A minibinder against a LacI family regulator

The target was a LacI family DNA-binding transcriptional regulator from Desulfobulbales, possibly just one domain of it: MSDFWLEILRRQAEANGRSTVARELGVSASTISLVLADKYPAATDSIEARVMAIYGRDGLIHCPELGEVTPATCVACWERAHKIGVRCGNPATIRLHKACMKCDLRK

The starting binder had 69 residues: SNSKLSKKEIKELFEDLSDMLQNGTDMEEIEAIFKALEKNIADPDQKKALKEFKKNGPDDLEKILKILD

A model of the two together, with the target as the first chain:
């Protein structure tokens, strides 16, 4: 039987490109290719969890700070928070960055 | 599956490994990519490329890719 999360992953890679999906999931593009080719030689449990959390709700993520956002918006905020941190910016930005630093989505 | 990775796919694995090593990626993912290379490398040039990459790391990516040509 085909796995539902792999079909989701395949559709995302076809629609938006392997590199985009890799960035949004927080893995390498090669990991995406190996998983889709059934050649990834390690457990895929964390990759499956990320696929379902990020893509499994009709392409929208519920962010406590931003509401319903796309994976592209989410990963951009996640990356900015981890680069800049929580000591710069206006109060709303600091609050968002603190939330991203605590977020389990890409753990 | 028994199909081996193409030359292009092997080069992409080395390129991604170089990026992953420079960017502090999770070691479990790095190890999985190395294992995938070991499992799917078929010819002497690919084996030489892996040996050189393990020895010299990502700093010599250009030389690694030339071996694969």
């Amino acid at each position: 039987m085909s796995d539902f999360w792999l079909e989701i992953l395949r559709r995302q890679a076809e629609a938006n490109g392997r590199s985009t999906v890799a960035r949004e999931l927080g893995v390498s593009a090669s990991t995406i290719s190996l998983v889709l080719a059934d050649k990834y030689p390690a457990a895929t449990d964390s990759i499956e969890a990320r696929v379902m959390a990020i893509y499994g709700r009709d392409g929208l993520i519920h962010c406590p700070e931003l509401g319903e956002v796309t994976p592209a918006t989410c990963v951009a905020c996640w990356e900015r928070a981890h680069k800049i941190g929580v000591r710069c910016g206006n109060p709303a930005t600091i609050r968002l960055h603190k939330a991203c630093m605590k977020c389990d989505l890409r753990k | 599956s028994n199909s081996k990775l193409s030359k292009k796919e092997i080069k992409e694995l080395f390129e991604d490994l170089s990026d992953m090593l420079q960017n502090g990626t999770d070691m479990e993912e790095i190890e999985a990519i190395f294992k995938a290379l070991e499992k799917n490398i078929a010819d002497p040039d690919q084996k030489k490329a892996l040996k050189e990459f393990k020895k010299n790391g990502p700093d010599d990516l250009e030389k690694i890719l030339k071996i694969l040509d």

The site centred on target residues V27 to A42, a short helix with its flanking loops, together with R18 from another helix. At one end the target offered the hydroxyls of S28, S30 and T31, and toward the other the packing surfaces of L34, Y40 and P41. The binder faced them with helices 1 and 2 and its N-terminal loop.

All structures and effects here were computed rather than measured, with each outcome based on an assessment of a predicted interface. Each design was made from, and compared with, the best one so far, which we'll call the parent sequence.

1. We begin with E29F+N40D, both in binder helix 2. E29 had packed against target V27 and hydrogen-bonded to S28 and T31, while N40 had grazed target K39. Put simply, the pair made this binder stick far less tightly in the prediction. No reliable pose emerged, so there were no new contacts to read. Phenylalanine's inability to replace those hydrogen bonds may have contributed.

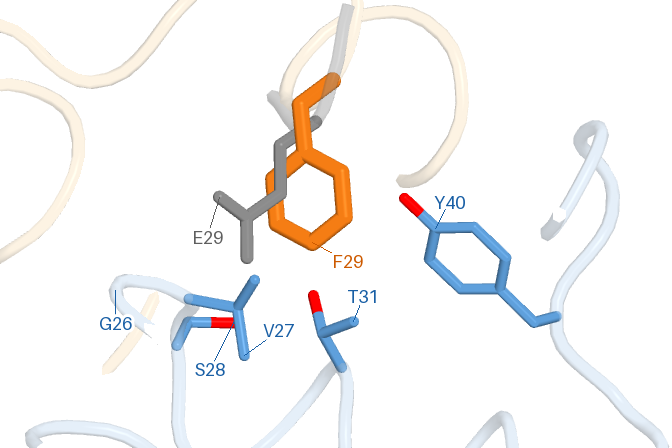
E29F near target V27, S28 and T31, with the old side chain gray, the new one orange and target residues blue. The close-ups each come from a single predicted structure, whose polar contacts are dashed; some don't hold up in repeat predictions, and the text doesn't count them.

2. Next came D16H+A36L. In helix 1, D16 had hydrogen-bonded to the backbone and side chain of target S30; in helix 2, A36 had rested against target L34 and P41. This variant's predicted affinity decreased sharply. Its placement was uncertain, but both new side chains were larger, so crowding was a plausible cause.

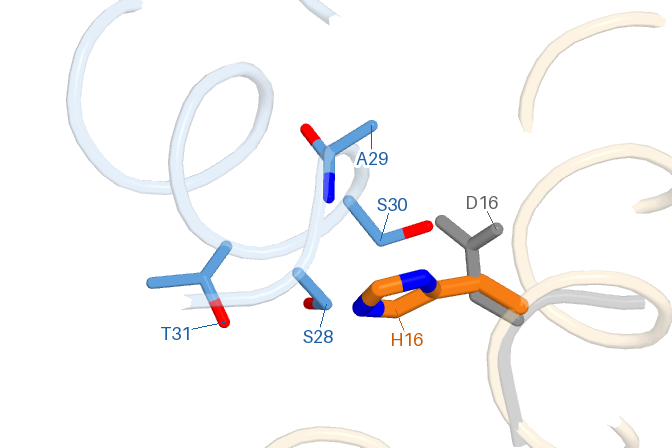
D16H beside target S28, A29, S30 and T31.

3. L13N+E29D+A36L changed two residues that had touched target L34, along with the glutamate bonded to target S28 and T31. With these swaps, the binder was expected to bind much less tightly. The complex could not be modelled confidently. Aspartate kept the charge with less reach, which may have mattered, though either accompanying swap could also have been responsible.

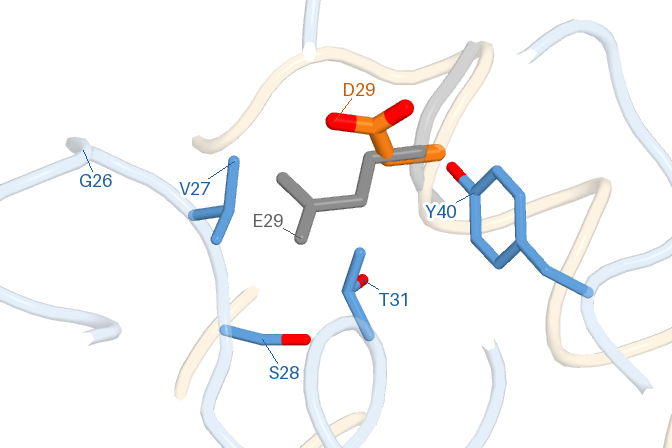
E29D with target V27, S28, T31 and Y40.

4. In D16N+K35I, the old aspartate had bonded to target S30, and the helix 2 lysine had leaned on target P41. Compared with the parent sequence, the pair was predicted to reduce affinity greatly. No dependable pose was found. Asparagine is about the size of aspartate, so the missing charge was one suspect, inseparable here from the loss of the lysine.

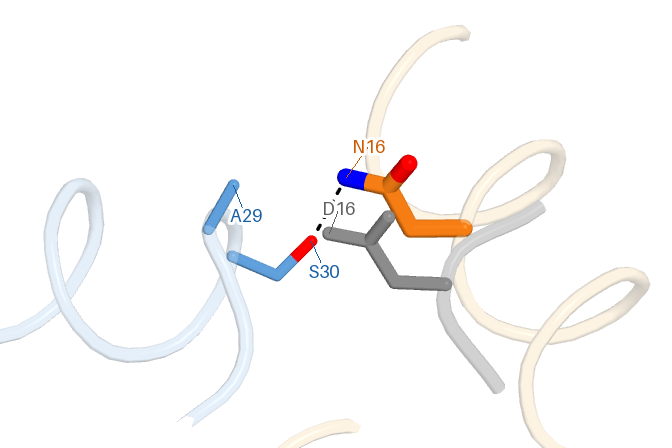
D16N next to target A29 and S30.

5. S3E+I33Q altered the N-terminal loop, where S3 had made a backbone hydrogen bond to target K39, and helix 2, where I33 had packed against target S30. Relative to the parent sequence, it seemed to strongly disfavor complex formation in the model. The binding geometry was unresolved; perhaps polar glutamine suited that packed position poorly.

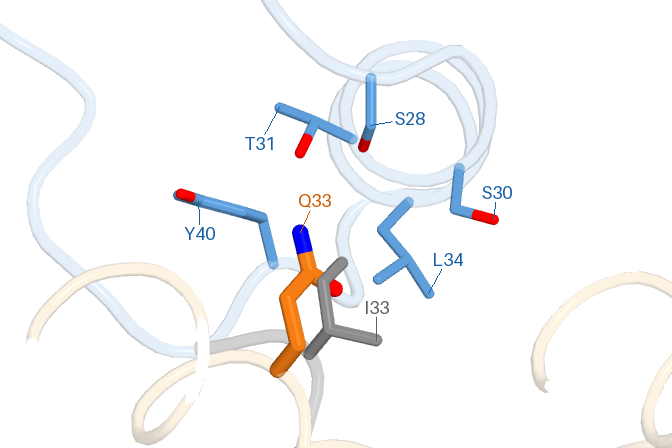
I33Q among target S30, T31 and L34.

6. S3E+K39Q paired the same loop swap with one at the binder's own K39, a helix 2 residue without a steady target contact. Put simply, the binder was predicted to stick more tightly, and this became the parent sequence. E3 only brushed target K39, Q39 grazed target P41, and binder D16 gained packing against target S28. These light contacts hardly explained the gain, but the tolerance of S3E here pointed toward I33Q as the previous design's problem.

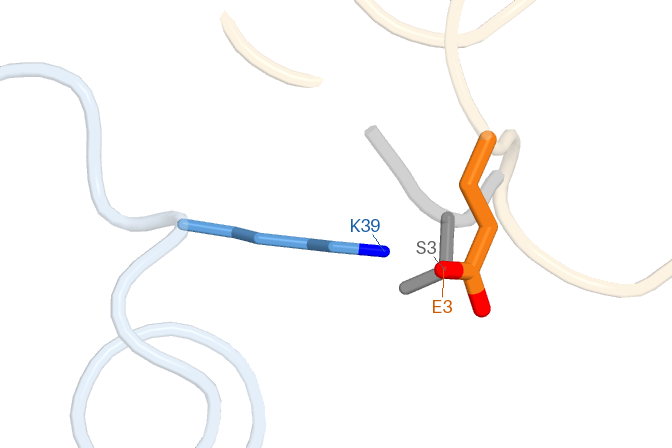
S3E alongside target K39.

7. Now consider L13H+A36G. L13, in helix 1, had packed against target L34, and A36 against target L34 and P41. The variant's computed affinity increased, and both swaps were carried forward. H13 kept the L34 contact while also packing against target S30 and hydrogen-bonding to it. G36 only skimmed the target, but binder I33 now reached target L34 and binder N40 packed against target K39, while D16 lost its packing on target S28. Histidine plausibly suited this boundary between polar and hydrophobic surfaces, and glycine may have let helix 2 settle closer; neither was tested alone.

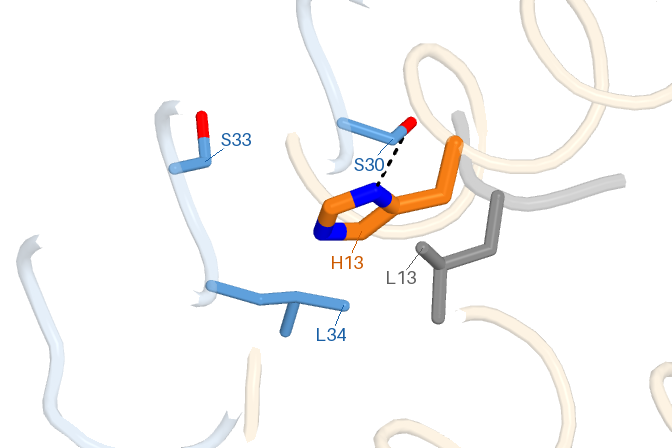
L13H with target S30, S33 and L34.

8. D16H+M20W+I33Y introduced three rings. D16 had hydrogen-bonded to target S28, A29 and S30, M20 had lain against target S28, and I33 against target S30 and L34. With these swaps, the binder was expected to bind far less tightly. It had no trustworthy pose, possibly because the centre of the interface lacked room for such bulk.

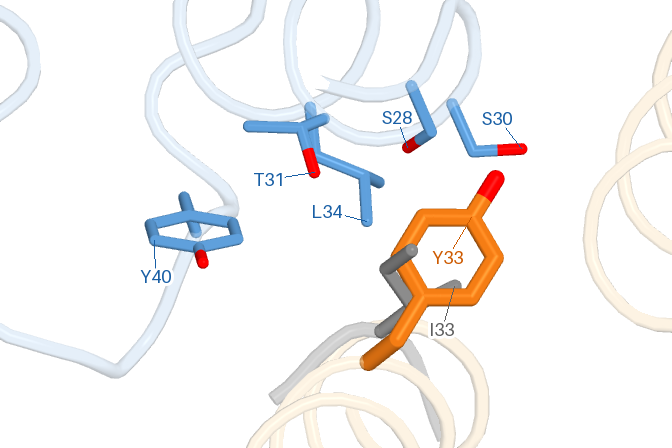
I33Y near target S30, L34 and Y40.

9. H13E+E29S replaced the histidine bonded to target S30 and the glutamate bonded to target S28 and T31. Compared with the parent sequence, it was predicted to reduce affinity severely. The new contacts could not be established. Serine was probably too short to stand in for glutamate, and E13 may have been repelled by the binder's nearby E12 and D16.

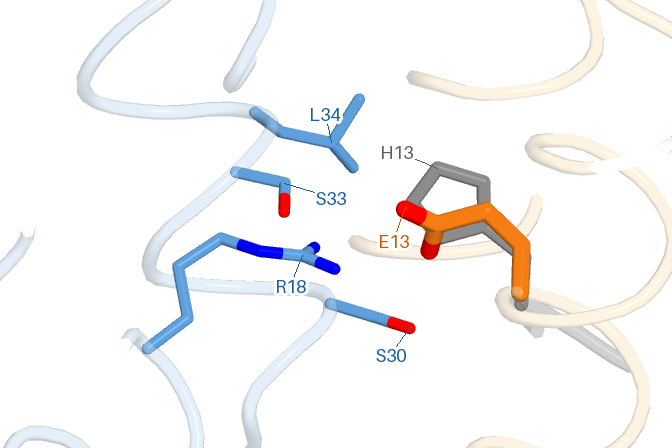
H13E beside target R18, S30 and L34.

10. Before E12Y+I33E, E12 in helix 1 had formed a salt bridge with target R18, and I33 had covered target S30 and L34. Relative to the parent sequence, the modelled pair seemed to heavily disfavor complex formation. The binder adopted a different pose, with Y12 against target C77 and L96 and E33 making no steady contact. Removing a salt bridge while charging a packed position likely undermined the original arrangement.

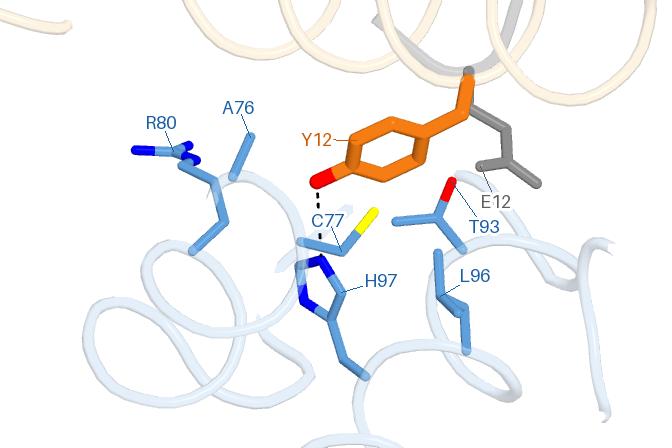
E12Y with target C77, R80 and L96.

11. In E3Q+K35H+N40K, the old E3 had brushed target K39, K35 had rested on target P41, and N40 had packed against target K39. Put simply, the three swaps were predicted to make the binder stick much less tightly. No convincing pose resulted. Removing an acid and adding a lysine near the target's K39 may have made the local charge unfavorable.

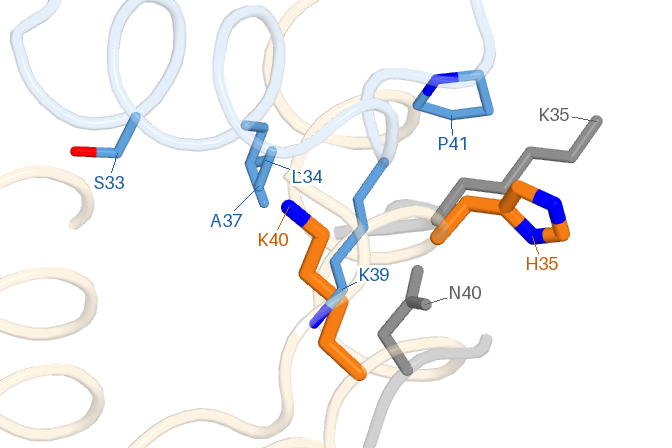
N40K and K35H near target A37, K39 and P41.

12. E29D+A32L shortened the glutamate that had reached target V27, S28 and T31, and enlarged a helix 2 alanine that had touched target Y40. The variant's predicted affinity decreased steeply. The pose shifted: L32 met target A42, D29 had no lasting contact, and binder E12 lost its salt bridge to target R18. A shorter anchor, a bulkier neighbour, or both could have displaced the binder.

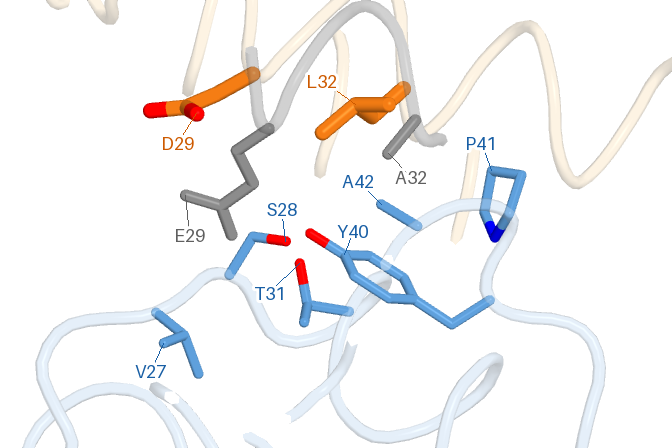
E29D and A32L with target S28, T31, Y40 and A42.

13. S1A+E29H+A32M changed those same two helix 2 residues, plus the first serine, which had lightly touched target K39. With this combination, the binder was expected to bind far more weakly. Its position was uncertain. Histidine may have failed to reproduce glutamate's hydrogen bonds, and methionine may have crowded target Y40.

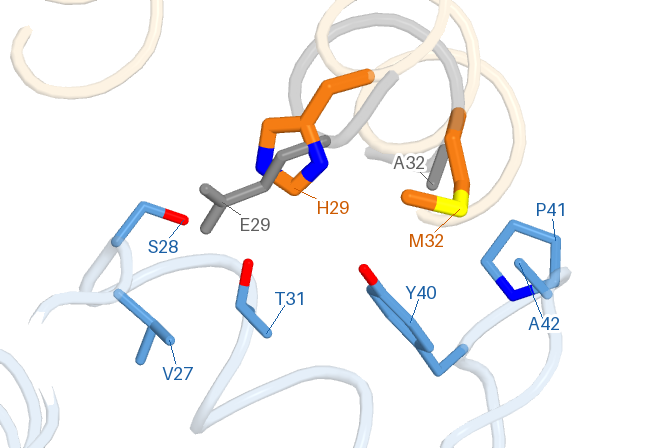
E29H and A32M beside target S28, T31 and Y40.

14. D16F+E29I+N40Q replaced both acids that had bonded to the target's S28 to T31 stretch, and lengthened the asparagine lying against target K39. Compared with the parent sequence, it was predicted to reduce affinity drastically. No reliable complex emerged, plausibly because hydrophobic side chains left the target's hydroxyls and backbone amides without partners.

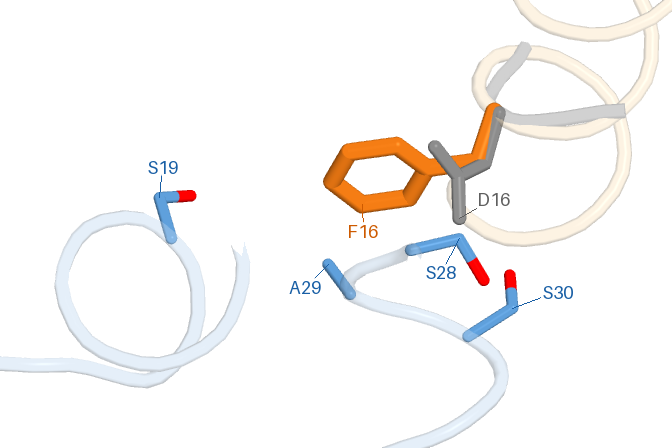
D16F near target S28, A29 and S30.

15. E29F+A32V again changed the glutamate bonded to target S28 and T31 and the alanine against target Y40. Relative to the parent sequence, it seemed to disfavor complex formation in the prediction. F29 had no steady contact, although V32 packed against target Y40, P41 and A42. Binder E3 gained a salt bridge to target K39, and D16 and I33 added packing on target A29 and T31, respectively. Apparently these additions did not repay the lost hydrogen bonds.

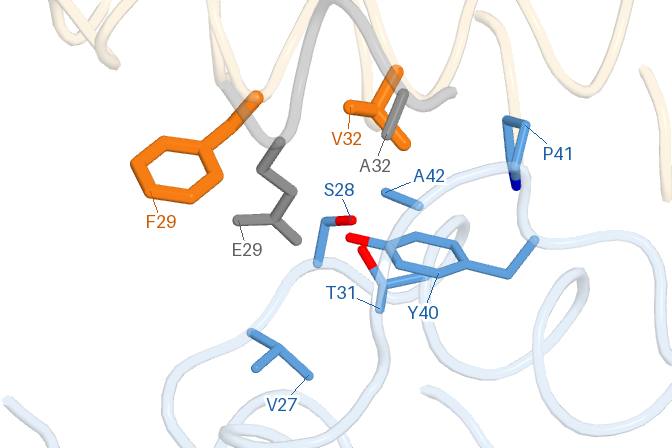
A32V and E29F with target S28, T31, Y40 and P41.

16. In H13N+A32M, the histidine had engaged target S30 and L34, and the alanine target Y40. Put simply, the modelled binder stuck far less tightly. Without a dependable pose, we can only infer that asparagine gave up the ring's packing, or that methionine was too large.

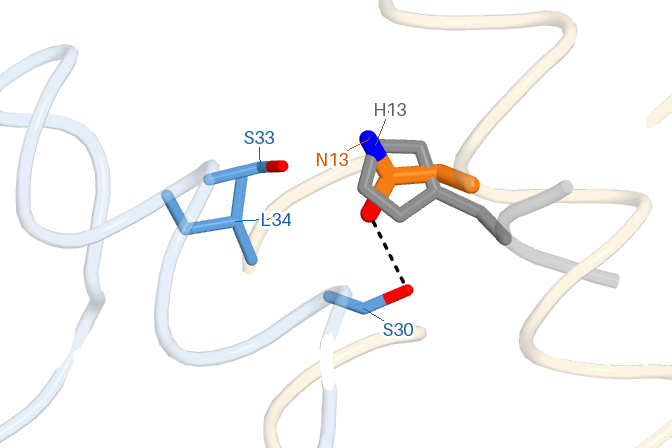
H13N next to target S30, S33 and L34.

17. H13I+D16L made hydrophobic the two helix 1 residues that had hydrogen-bonded to target S30. The variant's computed affinity decreased greatly. It could not be placed with confidence, but neither new side chain could form hydrogen bonds, which likely left that serine poorly satisfied.

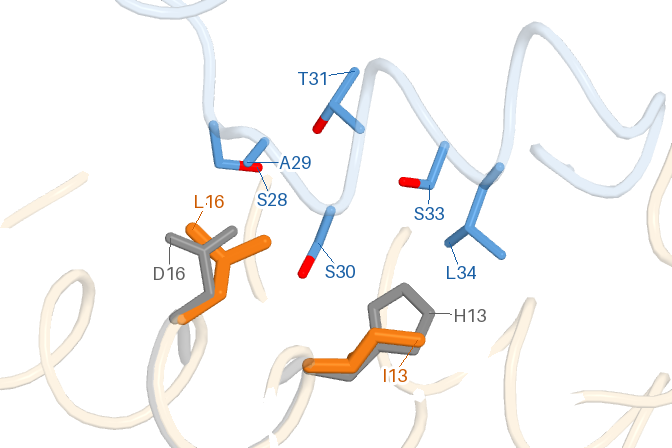
D16L and H13I among target A29, S30 and L34.

18. K4P+A42G+K66A changed two binder loop residues and one in helix 4, none of which had steadily contacted the target. With these swaps, the binder was expected to bind more tightly, and it became the parent sequence. P4 grazed target K39, G42 and A66 made no steady contact, and binder S1 gained a backbone-to-backbone hydrogen bond with target A37. Proline may have helped order the N-terminal loop, though its effect was not isolated.

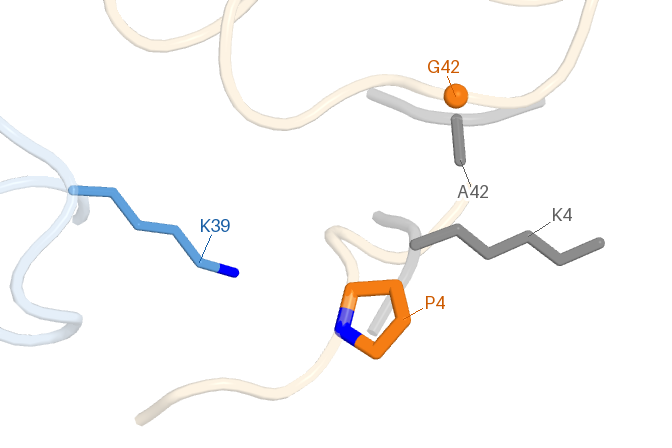
K4P and A42G with target K39.

19. E12F+E29W put aromatics in place of the salt bridge to target R18 and the hydrogen bonds to target S28 and T31. Compared with the parent sequence, it was predicted to reduce affinity. F12 packed against target R18 and A29, and W29 against target V27 and I47. Binder S1 gained a backbone hydrogen bond to target K39, while D16 lost its bond to target A29. The new packing probably compensated only partly for the polar contacts.

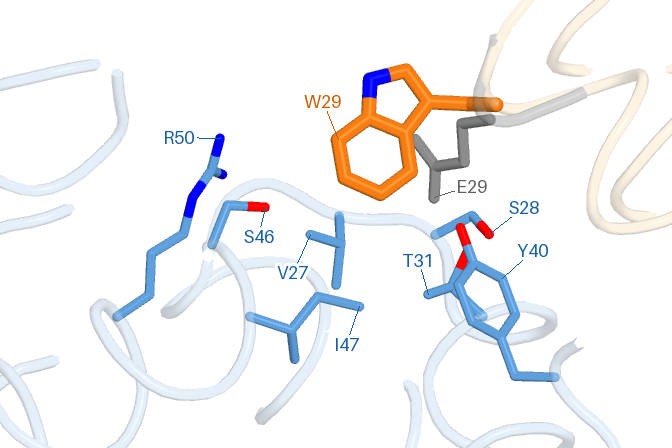
E29W near target V27, S28, T31 and I47.

The best design overall was number 18, carrying S3E+K4P+L13H+A36G+K39Q+A42G+K66A. Its interface was confidently modelled, and it was predicted to bind far better than the start.

Its sequence was: SNEPLSKKEIKEHFEDLSDMLQNGTDMEEIEAIFKGLEQNIGDPDQKKALKEFKKNGPDDLEKILAILD

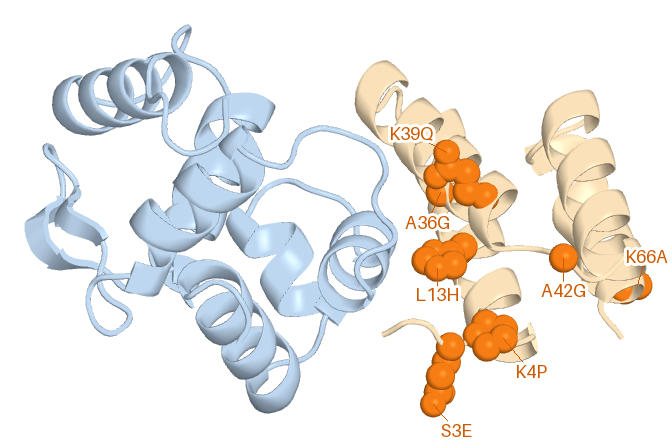
The final complex, with the target pale blue, the binder pale orange and side chains that differ from the start as orange spheres.

So what did this target want from a binder? The predictions favored polar partners for the start of its short helix: aspartate at binder position 16 for target A29 and S30, glutamate at 29 for target S28 and T31, and histidine at 13 spanning target S30 and L34. Glutamate at 12 supplied the salt bridge to target R18.

Around these, the favored binder kept compact packing, with M20 against target S28, I33 against target S30 and L34, and small residues at 32 and 36. Binder K35 and N40 rested on target P41 and K39, respectively, while the N-terminal backbone bonded to target A37 and K39.

The predictions went against designs that shortened or neutralized the key acids, made position 33 polar, or added bulk at 32 and 36, although these swaps always came in combination. Above all, they favored keeping the hydrogen bond network, even when hydrophobic replacements offered new packing.